In the middle of this target's binding site, one strand carries an E directly followed by a K and an R, so a binder meets a negative charge and two positive ones almost in the same place. The target is a translation initiation factor, or possibly one domain of it, from the family of proteins that help ribosomes begin making protein. The binder is an antibody Fv, a heavy chain paired with a light chain.

Target sequence: MKKKLISGFPSDIKESIELIEREAQKIVVTTEKRSYGKTVTLISGIEEEVAKGVLKNLKKKLGCGGTYKNGAIELQGDHRDKIKKILVEEGFKEENIEVE

Starting binder sequence: VH: QVQLTESGPGLVAPSQSLSITCTVSGFSLTSYYMHWVRQPPGKGLEWLVVISLSGRTYYNSALKSRLSISKDNSKSQVFLKMNSLQTDDTAMYYCARLTFNYYWGQGTTLTVSS VL: DIELTQSPATLSVTPGDSVSLSCRASQSINDDLHWYQQKSHESPRLLIKYVSSLVSGIPSRFSGSGSGTDFTLSINSVETEDFGMYFCQQNENDIRTFGGGTKLEIK

In silico complex, binder last:
């Protein structure tokens, strides 16, 4: 029987429950200024195992580059006006997403 | 307002263990990685450890065997433990959020002395 | 393992002088290089993030440049409040590396 996990597939039930609890974690969307006036969108609160799939989908839907490091998804450009909708489509709860 | 406050024992004898608590306010530990960094008197900054959102840990390889980090998200607390203390572990110990807007605590001094 | 080498170890200057502090990485860290100031008995204070992005509230006499492996912090017309230690720090990955520091002291 498959475990019902969003953040991955741990080896036992206790880890599965802990990961499900983490799905209610606060997701923060903000921007950061980089060199030469470039802006990135940062999405924190999504653990790396889940973030790989989310990042792939975001890059596709937004037509931008991106990576995961330092506990955040980093996307080229300012996408604050689109991120919440896309994350809700991925299964994240809107009340757990804060856009700053 | 974001605040990070370290609390520790101050003075500890050699061979014993350190426990330091970092209490944070103004952000959630479920959203950001947390770091510990130390600074021996008159010396530079030495990164010790990071704890991820889910509790995964990465340690300074030179100190890995003596360090552990954990957190309690509901209490907004991060805990550092270090075993087998020696006099050269004497330092200021900082907790820090080192991404997005960067925040450092005031630090807590550990002196390892007989 | 990424190492950051700062030079010089000490700069002795008179207020009003302009200075440059060097940070060199042992491998490319792209633009993932940040600069801190630390005064005696204080926590580090972030000055510049991502090579050249000045942090809000930091005076415009501070600036940063470089890329890849070679980075510079510049202070135009040093003021008495600028004396202290300066550290570079990388976040190209999840761990952190700090340089050994440059002490800026009054001549």
């Amino acid at each position: 029987m498959k475990k019902k996990l969003i953040s991955g597939f741990p080896s036992d039930i206790k880890e599965s429950i802990e990961l499900i609890e983490r799905e209610a974690q606060k997701i923060v969307v903000t921007t950061e200024k980089r060199s030469y006036g470039k802006t990135v969108t940062l999405i924190s609160g999504i653990e790396e195992e889940v973030a790989k799939g989310v990042l792939k989908n975001l890059k596709k839907k937004l037509g931008c580059g991106g990576t995961y490091k330092n506990g955040a998804i980093e996307l080229q450009g300012d996408h604050r006006d689109k991120i919440k909708k896309i994350l809700v489509e991925e299964g994240f709860k809107e009340e757990n997403i804060e856009v700053e | 307002q974001v605040q990070l406050t370290e609390s520790g024992p101050g003075l500890v004898a050699p061979s014993q263990s350190l426990s330091i608590t970092c209490t944070v306010s103004g952000f959630s530990l479920t959203s950001y990685y947390m770091h510990w960094v130390r600074q021996p008197p008159g010396k530079g900054l030495e990164w010790l450890v990071v704890i991820s959102l889910s509790g995964r840990t990465y340690y300074n390889s030179a100190l890995k065997s003596r360090l552990s980090i954990s957190k309690d998200n509901s209490k907004s607390q991060v805990f550092l433990k270090m075993n087998s203390l020696q006099t050269d572990d004497t330092a200021m110990y900082y907790c820090a959020r080192l991404t997005f807007n960067y925040y450092w605590g005031q630090g807590t001094t550990l002196t390892v002395s007989s | 393992d990424i190492e950051l080498t700062q030079s010089p170890a000490t700069l002795s200057v008179t207020p009003g002088d302009s200075v440059s502090l060097s940070c060199r990485a042992s491998q490319s860290i792209n633009d993932d290089l940040h600069w801190y100031q630390q005064k005696s008995h204080e926590s580090p204070r972030l000055l510049i993030k991502y090579v050249s992005s000045l942090v809000s509230g930091i005076p415009s006499r501070f600036s940063g440049s470089g890329s890849g492996t070679d980075f510079t912090l510049s202070i135009n017309s040093v003021e008495t409040e600028d004396f202290g230690m300066y550290f570079c720090q990388q976040n190209e990955n999840d761990i952190r590396t700090f340089g050994g520091g440059t002490k800026l002291e009054i001549k």

Residues are counted straight along each chain as shown. The structures and outcomes below are all computed, not measured, so experiments could disagree with them.

The E is target E32, and light-chain K49 forms a salt bridge with it. Light-chain Y50 sits alongside, touching target E32 and R34. Heavy-chain F100 covers target T30, L42, S44 and A72, heavy-chain L53 rests on target G45 and I46, and heavy-chain R56 pairs with target E48. At the other side of the site, light-chain D32 pairs with target K69. This starting design is the first baseline, and a mutant replaces it only if it is predicted to bind better.

## Heavy-chain S to A at position 31

Heavy-chain S31 lies in the first heavy-chain loop, CDR-H1. Its side chain hydrogen-bonds to the backbone of target K26, and its own backbone bonds to target S44. What is the edit from S to A likely to do to binding?

Likely nothing: predicted binding is about the same, and the baseline stays. The new A only grazes target K26, S44, G45 and G71. The lost hydrogen bonds were probably worth little here.

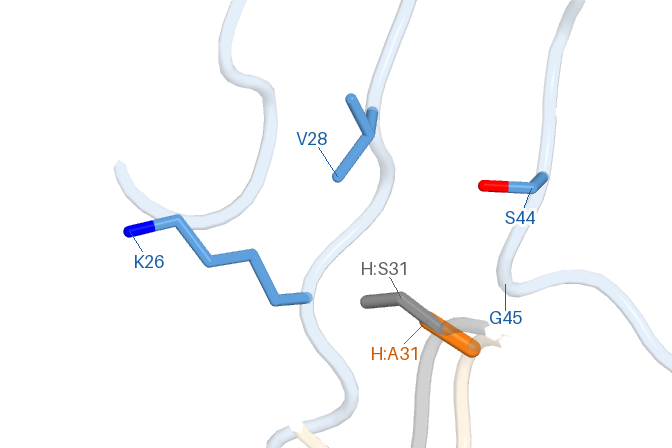
Heavy-chain S to A at position 31, with the old side chain gray, the new one orange, and target K26, V28, S44 and G45 blue. These views use one predicted model apiece and draw its polar contacts as dashes; the text follows the consensus of the predictions, so the two can differ.

## Light-chain Y to D at position 50

Light-chain Y50, in CDR-L2, hydrogen-bonds to target E32 and R34 and lies against both, while its backbone bonds to target S35. Does swapping Y for D leave affinity intact?

No, predicted affinity drops sharply, and the edit is dropped. The model no longer finds a binding arrangement it trusts, so there are no new contacts to read. A likely reason is that D gives up the broad aromatic ring and brings a negative charge close to target E32.

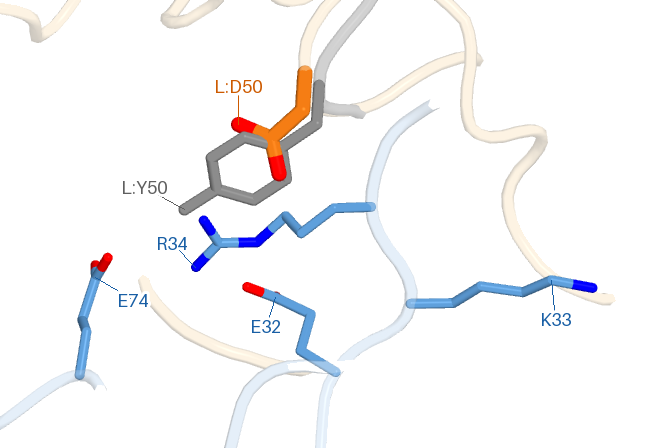
Light-chain Y to D at position 50, laid onto the earlier design's pose, with target E32, K33, R34 and E74.

## Heavy-chain S to N at position 54

Heavy-chain S54, in CDR-H2, contacts target E47 through its side chain and also through a backbone hydrogen bond. What is the verdict on changing S to N?

Neutral: predicted binding hardly moves, and S54 remains in the baseline. N keeps the side-chain hydrogen bond and the close contact with target E47, losing only the backbone bond. Both residues are small and polar, which probably explains why they are interchangeable.

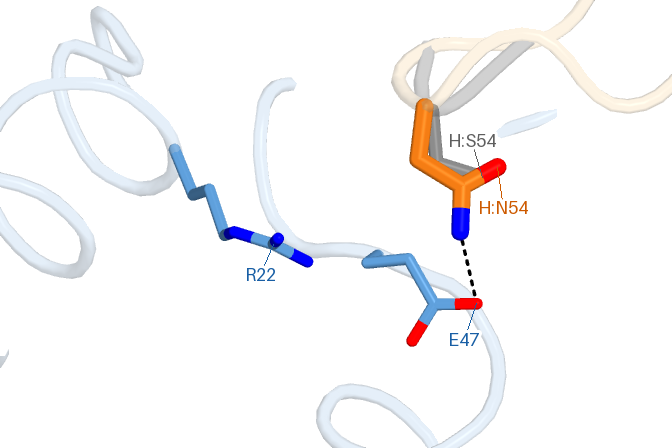
Heavy-chain S to N at position 54, with target R22 and E47.

## Light-chain S to F at position 53

Light-chain S53, also in CDR-L2, merely brushes target K33. Should a designer prioritize an F here when choosing which binders to make?

No, predicted binding falls, and the baseline is unchanged. F does settle against target K33, but contacts are lost elsewhere: heavy-chain T30 leaves target Q25, and light-chain K49 no longer rests against target E32. The bulk of F may disturb its surroundings more than its one new contact repays.

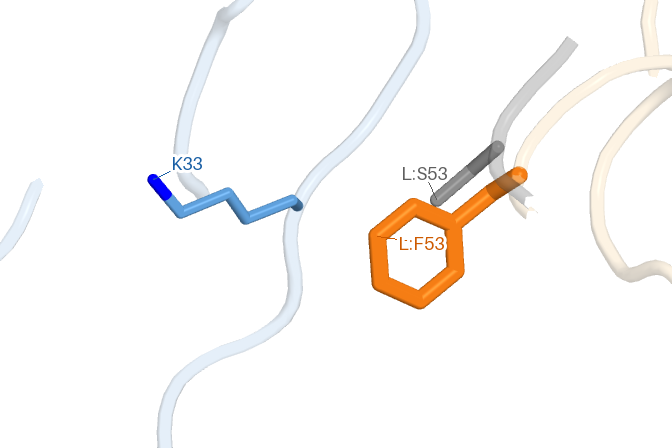
Light-chain S to F at position 53, with target K33.

## Heavy-chain Y to F at position 58

Heavy-chain Y58 is in CDR-H2 and has no steady contact with the target. True or false: compared with the baseline, changing Y to F alters binding very little?

True, by prediction, and Y58 stays. F makes no steady contact either. The edit removes only a hydroxyl group, and in this pose that group was doing nothing visible at the interface.

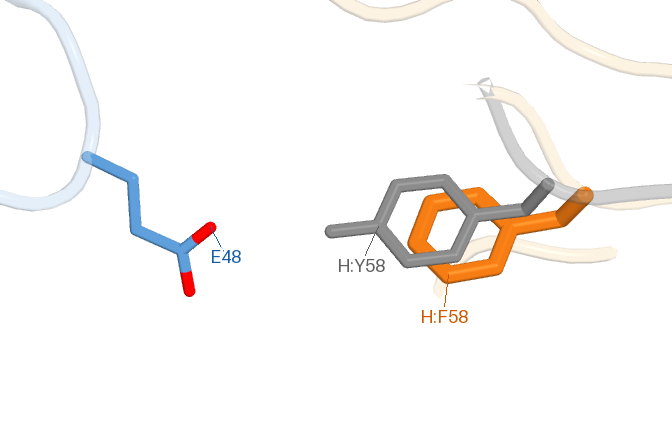
Heavy-chain Y to F at position 58, with target E48.

## Heavy-chain Y to H at 32 and F to T at 100, light-chain K to F at 49

This mutant combines three edits. Heavy-chain Y32 only skims target V28 and S44. Heavy-chain F100, in CDR-H3, covers target T30, L42, S44 and A72. Light-chain K49, a framework residue, holds its salt bridge with target E32. What are the three together likely to do to binding?

Likely diminish it, and by a large margin; none is carried forward. The model loses confidence in any pose. The trio gives up a large hydrophobic side chain and a charge partner at once, but this mutant cannot show which loss matters more.

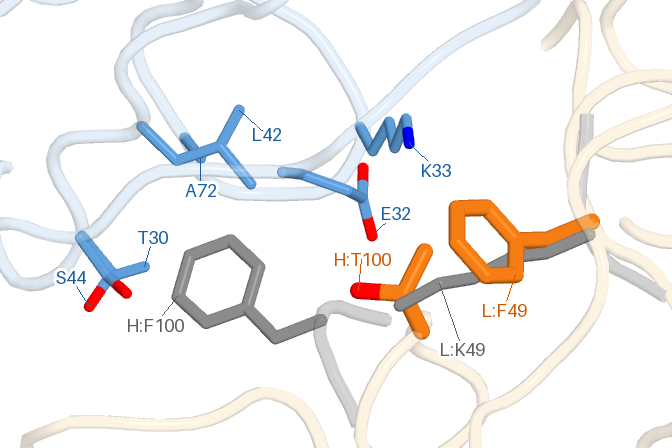
Heavy-chain F to T at position 100 and light-chain K to F at position 49, laid onto the earlier design's pose, with target T30, E32, K33, L42, S44 and A72.

## Heavy-chain L to Q at position 53

Heavy-chain L53, in CDR-H2, rests on target G45 and I46. Does replacing L with Q leave affinity intact?

No, predicted affinity drops, so L53 stays. Q finds a hydrogen bond to the backbone of target G71 but gives up both earlier contacts. A polar side chain is probably a poor substitute for a greasy one beside target I46.

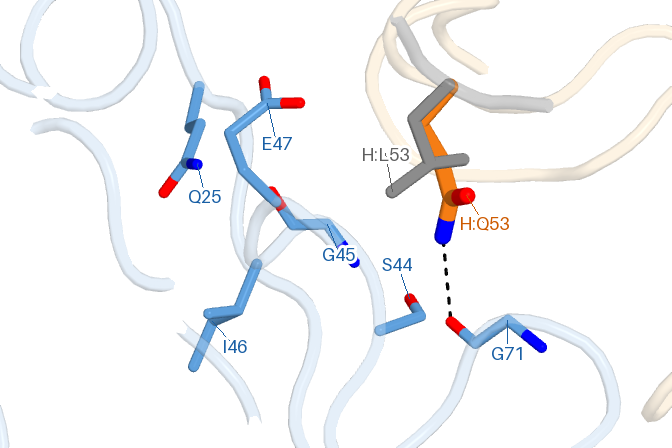
Heavy-chain L to Q at position 53, with target Q25, S44, G45, I46, E47 and G71.

## Heavy-chain S to N at 31 and L to F at 53, light-chain S to E at 52

Heavy-chain S31 bonds to target K26 and S44, heavy-chain L53 rests on target G45 and I46, and light-chain S52 just reaches target S35 and Y36. What is the verdict on changing all three?

Detrimental, and strongly so in the prediction; the baseline holds. Yet the contacts look rich. N31 keeps its bond to the backbone of target K26, F53 spreads over target G45, I46, E47 and G71, and E52 bonds to the backbone of target Y36. Nothing in these contacts explains the fall, and no single edit can be blamed.

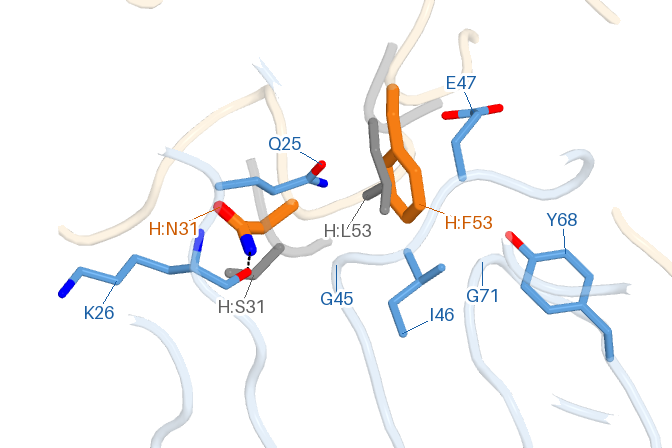
Heavy-chain L to F at position 53 and S to N at position 31, with target Q25, K26, G45, I46, E47, Y68 and G71.

## Heavy-chain Y to F at 32 and F to Y at 100, light-chain D to N at 94

Heavy-chain Y32 skims target V28 and S44, and heavy-chain F100 covers its four target residues. Light-chain D94, in CDR-L3, hydrogen-bonds to the backbone of target N70. Should this mutant be prioritized?

There is no particular reason to: predicted binding is about the same, and none of the edits is kept. F32 now rests firmly on target V28 and S44, while Y100 retains only target T30 and N94 loses its hydrogen bond. Gains and losses may cancel, though the edits were not separated.

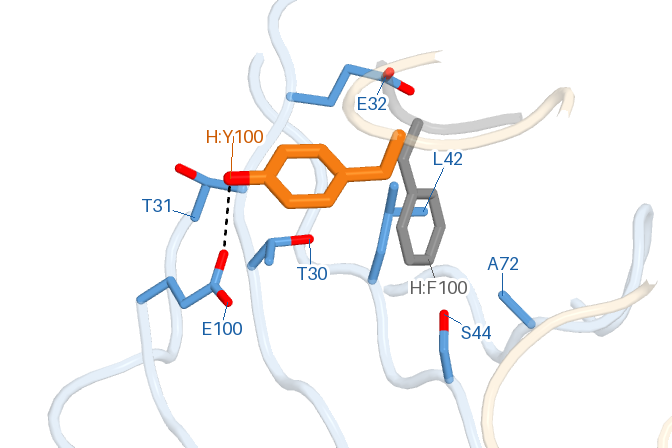
Heavy-chain F to Y at position 100, with target T30, T31, E32, L42, S44, A72 and E100.

## Light-chain K to M at position 49

Light-chain K49 appears again, now alone, with its salt bridge to target E32. True or false: changing K to M makes very little difference to binding?

False; predicted binding deteriorates badly, and K49 stays. Once more the model settles on no trustworthy pose. M is long, like K, but uncharged, so the missing positive charge opposite target E32 is the likely reason.

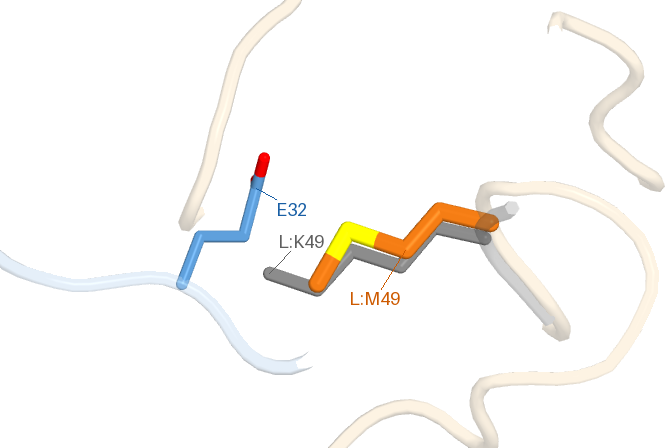
Light-chain K to M at position 49, laid onto the earlier design's pose, with target E32.

## Heavy-chain L to H at position 53

Heavy-chain L53 still rests on target G45 and I46. What is H likely to do to binding in its place?

Likely diminish it, and the baseline keeps L. H stays against target G45 and hydrogen-bonds to the backbone of target G71, but target I46 is lost. So are a backbone bond from heavy-chain S54 to target E47 and a bond from light-chain R96 to target N70. As with Q, a more polar side chain probably suits this spot less well.

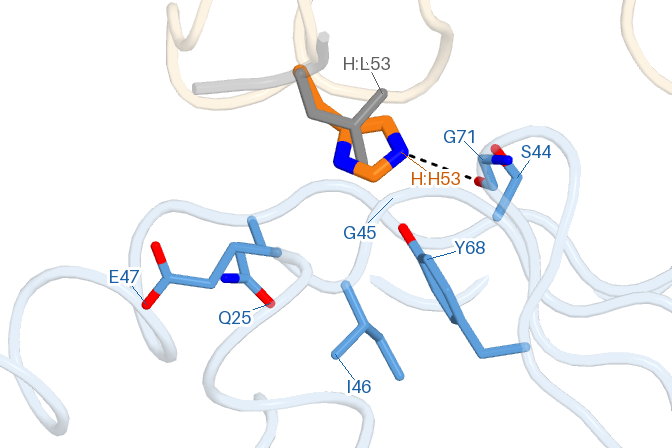
Heavy-chain L to H at position 53, with target Q25, S44, G45, I46, E47, Y68 and G71.

## Heavy-chain S to G at 31, light-chain Y to W at 50 and V to I at 51

Heavy-chain S31 holds its bonds to target K26 and S44, light-chain Y50 engages target E32, R34 and S35, and light-chain V51 grazes target S35. Does this mutant leave affinity intact?

No, it is predicted to drop, and all three edits are left behind. W50 still touches target E32 and R34 but loses its bonds to R34 and S35. G31 makes only light contact, and I51 has none that lasts. Two light-chain bonds to target N70, from N91 and D94, also vanish. The loss of hydrogen bonds may contribute, but the edits cannot be untangled.

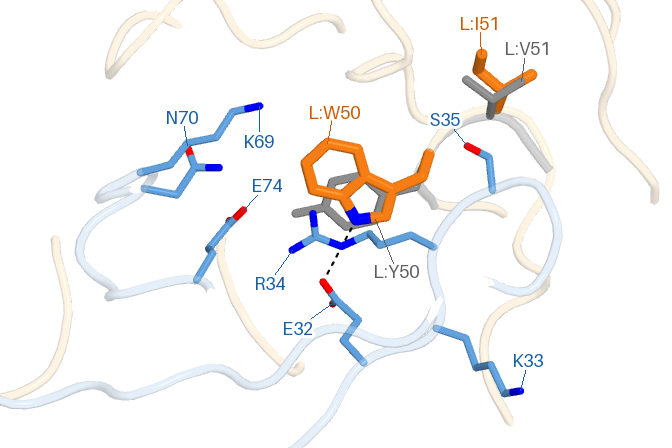
Light-chain Y to W at position 50 and V to I at position 51, with target E32, K33, R34, S35, K69, N70 and E74.

## Heavy-chain F to M at position 100

Heavy-chain F100 lies over target T30, L42, S44 and A72. What is the verdict on M at this position?

Beneficial: binding is predicted to improve, and M100 joins the baseline. M touches target V28, T30, L42, I43 and S44, giving up A72. Nearby, heavy-chain Y32 now rests on target S44, and heavy-chain T99 bonds to the backbone of target N70. M is hydrophobic like F but more flexible, which may help it fit this surface.

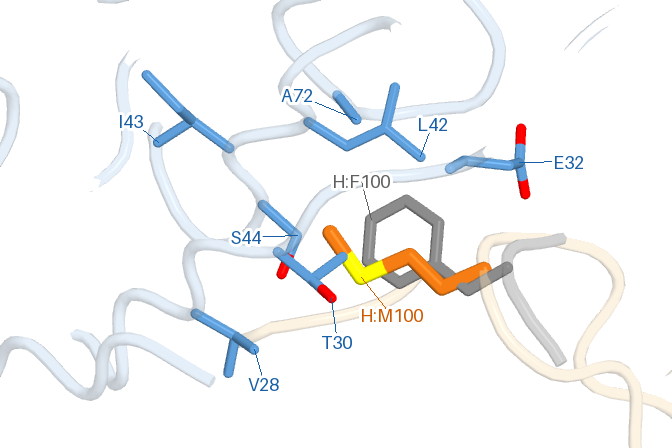
Heavy-chain F to M at position 100, with target V28, T30, E32, L42, I43, S44 and A72.

## Heavy-chain Y to M at 32, Y to N at 33 and R to K at 56

In the new baseline, heavy-chain Y32 rests on target S44. Heavy-chain Y33 bonds to target Y68 and lies against N70 and G71, and heavy-chain R56 pairs with both target E48 and E49. Should this mutant be prioritized?

No, predicted binding falls, and the baseline stands. M32 keeps target S44, but N33 only skims N70 and G71, and K56 keeps E48 alone. The smaller, non-aromatic N is a plausible weak point, though not a proven one.

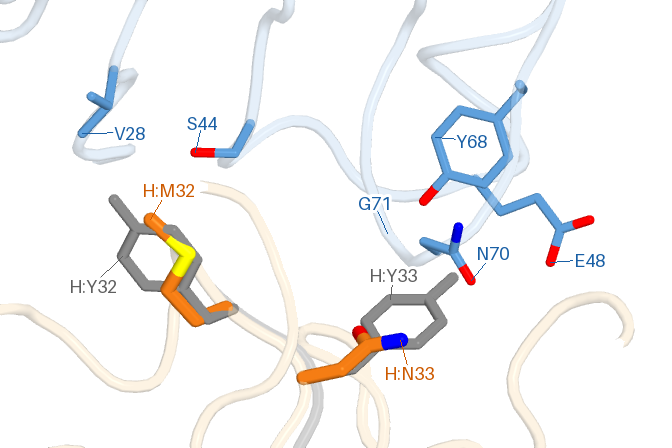
Heavy-chain Y to N at position 33 and Y to M at position 32, with target V28, S44, E48, Y68, N70 and G71.

## Heavy-chain Y to K at 33 and R to Q at 56, light-chain D to E at 32

Heavy-chain Y33 touches target Y68, N70 and G71, heavy-chain R56 pairs with target E48 and E49, and light-chain D32 pairs with target K69. True or false: changing all three matters very little?

False; predicted binding deteriorates severely, and nothing is kept. The binder takes up a different pose. There K33 pairs with target E100, Q56 lies against target E32, and the light-chain E has no steady partner. The edits remove two of the original charge pairings, which may be why the old pose is abandoned.

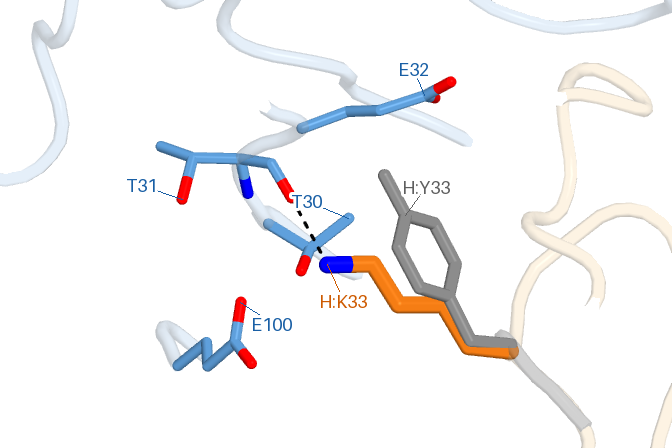
Heavy-chain Y to K at position 33, with the old binder laid onto the new pose and target T30, T31, E32 and E100.

## Heavy-chain S to N at 28 and S to D at 31, light-chain Y to L at 50

Heavy-chain S28 grazes target K26, and heavy-chain S31 bonds to target K26, S44 and G45. Light-chain Y50 rests on target E32 and R34, with bonds to R34 and S35. What are these edits likely to do to binding?

Likely diminish it greatly; the baseline is unchanged. No reliable pose emerges. L cannot make the side-chain hydrogen bond that Y makes to target R34, which may contribute, but the other two edits cannot be ruled out.

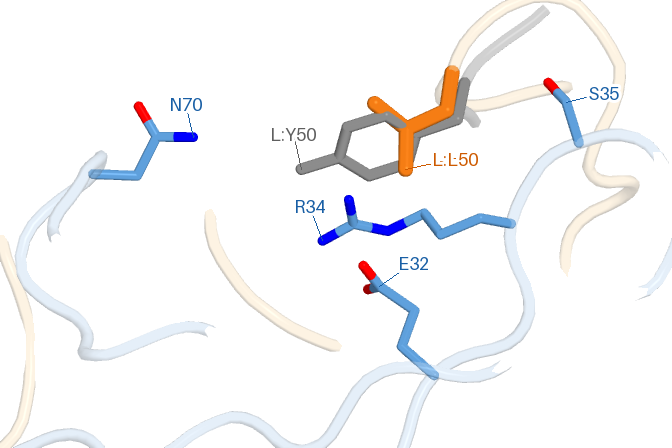
Light-chain Y to L at position 50, laid onto the earlier design's pose, with target E32, R34, S35 and N70.

## Heavy-chain Y to W at 33 and T to I at 99, light-chain S to D at 52

Heavy-chain Y33 meets target Y68, N70 and G71, heavy-chain T99 bonds to the backbone of target N70, and light-chain S52 skims target S35 and Y36. Does this mutant leave affinity intact?

No, affinity is predicted to increase, and all three edits enter the baseline. W33 rests on target Y68, N70 and G71, and I99 lies against N70. D52 settles on S35 and bonds to the backbone of Y36. Heavy-chain Y58 gains a bond to target E48 and light-chain D31 one to S35, while light-chain Y50 and S53 each lose one. The larger aromatic W may help, but the three edits share the credit.

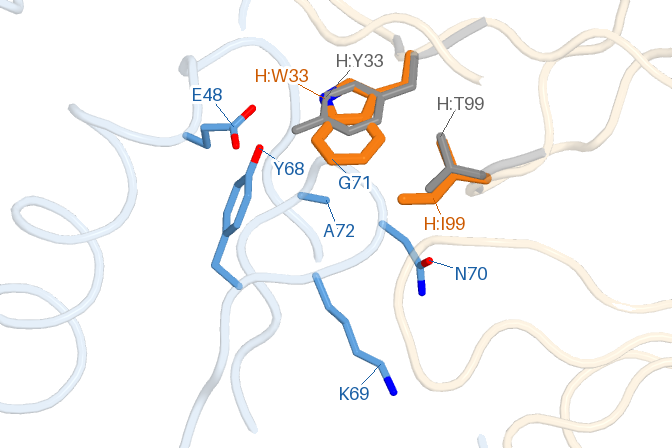
Heavy-chain Y to W at position 33 and T to I at position 99, with target E48, Y68, K69, N70, G71 and A72.

## Light-chain S to T at position 53

Light-chain S53 now rests against target K33. What is the verdict on T?

Neutral: predicted binding is about the same, and S53 stays. T merely grazes target K33 and R34. Unlike F, it is close to S in size, which probably makes it easy to accommodate.

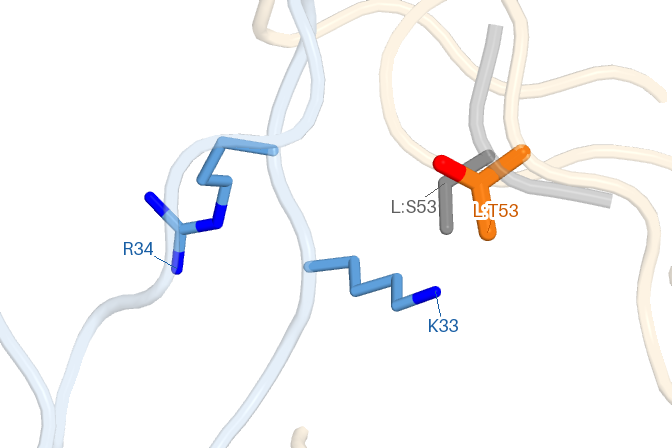
Light-chain S to T at position 53, with target K33 and R34.

## The design that emerges

The overall best is the baseline carrying heavy-chain W33, I99 and M100 and light-chain D52. It is predicted to bind far better than the start.

Final binder sequence: VH: QVQLTESGPGLVAPSQSLSITCTVSGFSLTSYWMHWVRQPPGKGLEWLVVISLSGRTYYNSALKSRLSISKDNSKSQVFLKMNSLQTDDTAMYYCARLIMNYYWGQGTTLTVSS VL: DIELTQSPATLSVTPGDSVSLSCRASQSINDDLHWYQQKSHESPRLLIKYVDSLVSGIPSRFSGSGSGTDFTLSINSVETEDFGMYFCQQNENDIRTFGGGTKLEIK

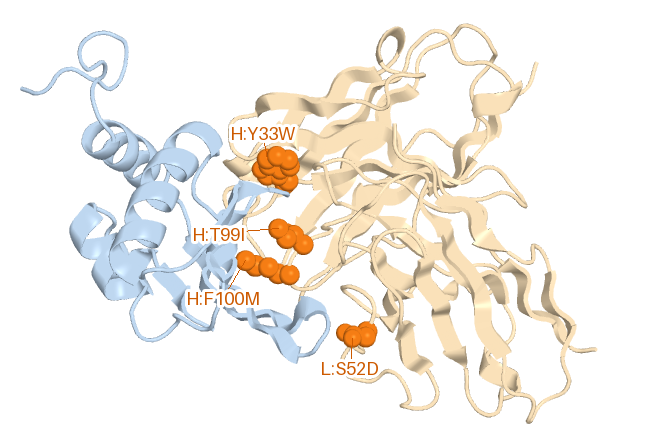
The whole final complex, with the target pale blue, the binder pale orange, and the side chains that differ from the start shown as orange spheres.

## What this target wants from a binder

The predictions favor a positive charge at light-chain 49, facing target E32: M alone is ruinous there, and F appears in a mutant that fails. Next to it, light-chain 50 favors Y. D alone fails badly, and W and L both appear in losing combinations.

On the heavy chain, position 100 favors a flexible hydrophobic side chain. M improves on F by itself, whereas Y is neutral and T fails in company. Position 53 favors L over the more polar Q and H; F remains unresolved. Position 33 seems to want a large aromatic, since W is part of a winning combination and N and K are parts of losing ones. I at heavy-chain 99 and D at light-chain 52 share that win, so their own worth is unknown, and E at light-chain 52 belongs to a mutant that fails.

Charge pairs at the edges look worth keeping: heavy-chain R56 with target E48 or E49, and light-chain D32 with target K69. Their replacements were tried only in combinations, so the support is indirect.

Other positions are more forgiving. Heavy-chain 31 accepts A, heavy-chain 54 accepts N, and light-chain 53 accepts T but not the bulky F. The predictions advise against removing the charge facing target E32, putting polar groups beside target I46, and assuming that more contacts always mean tighter binding.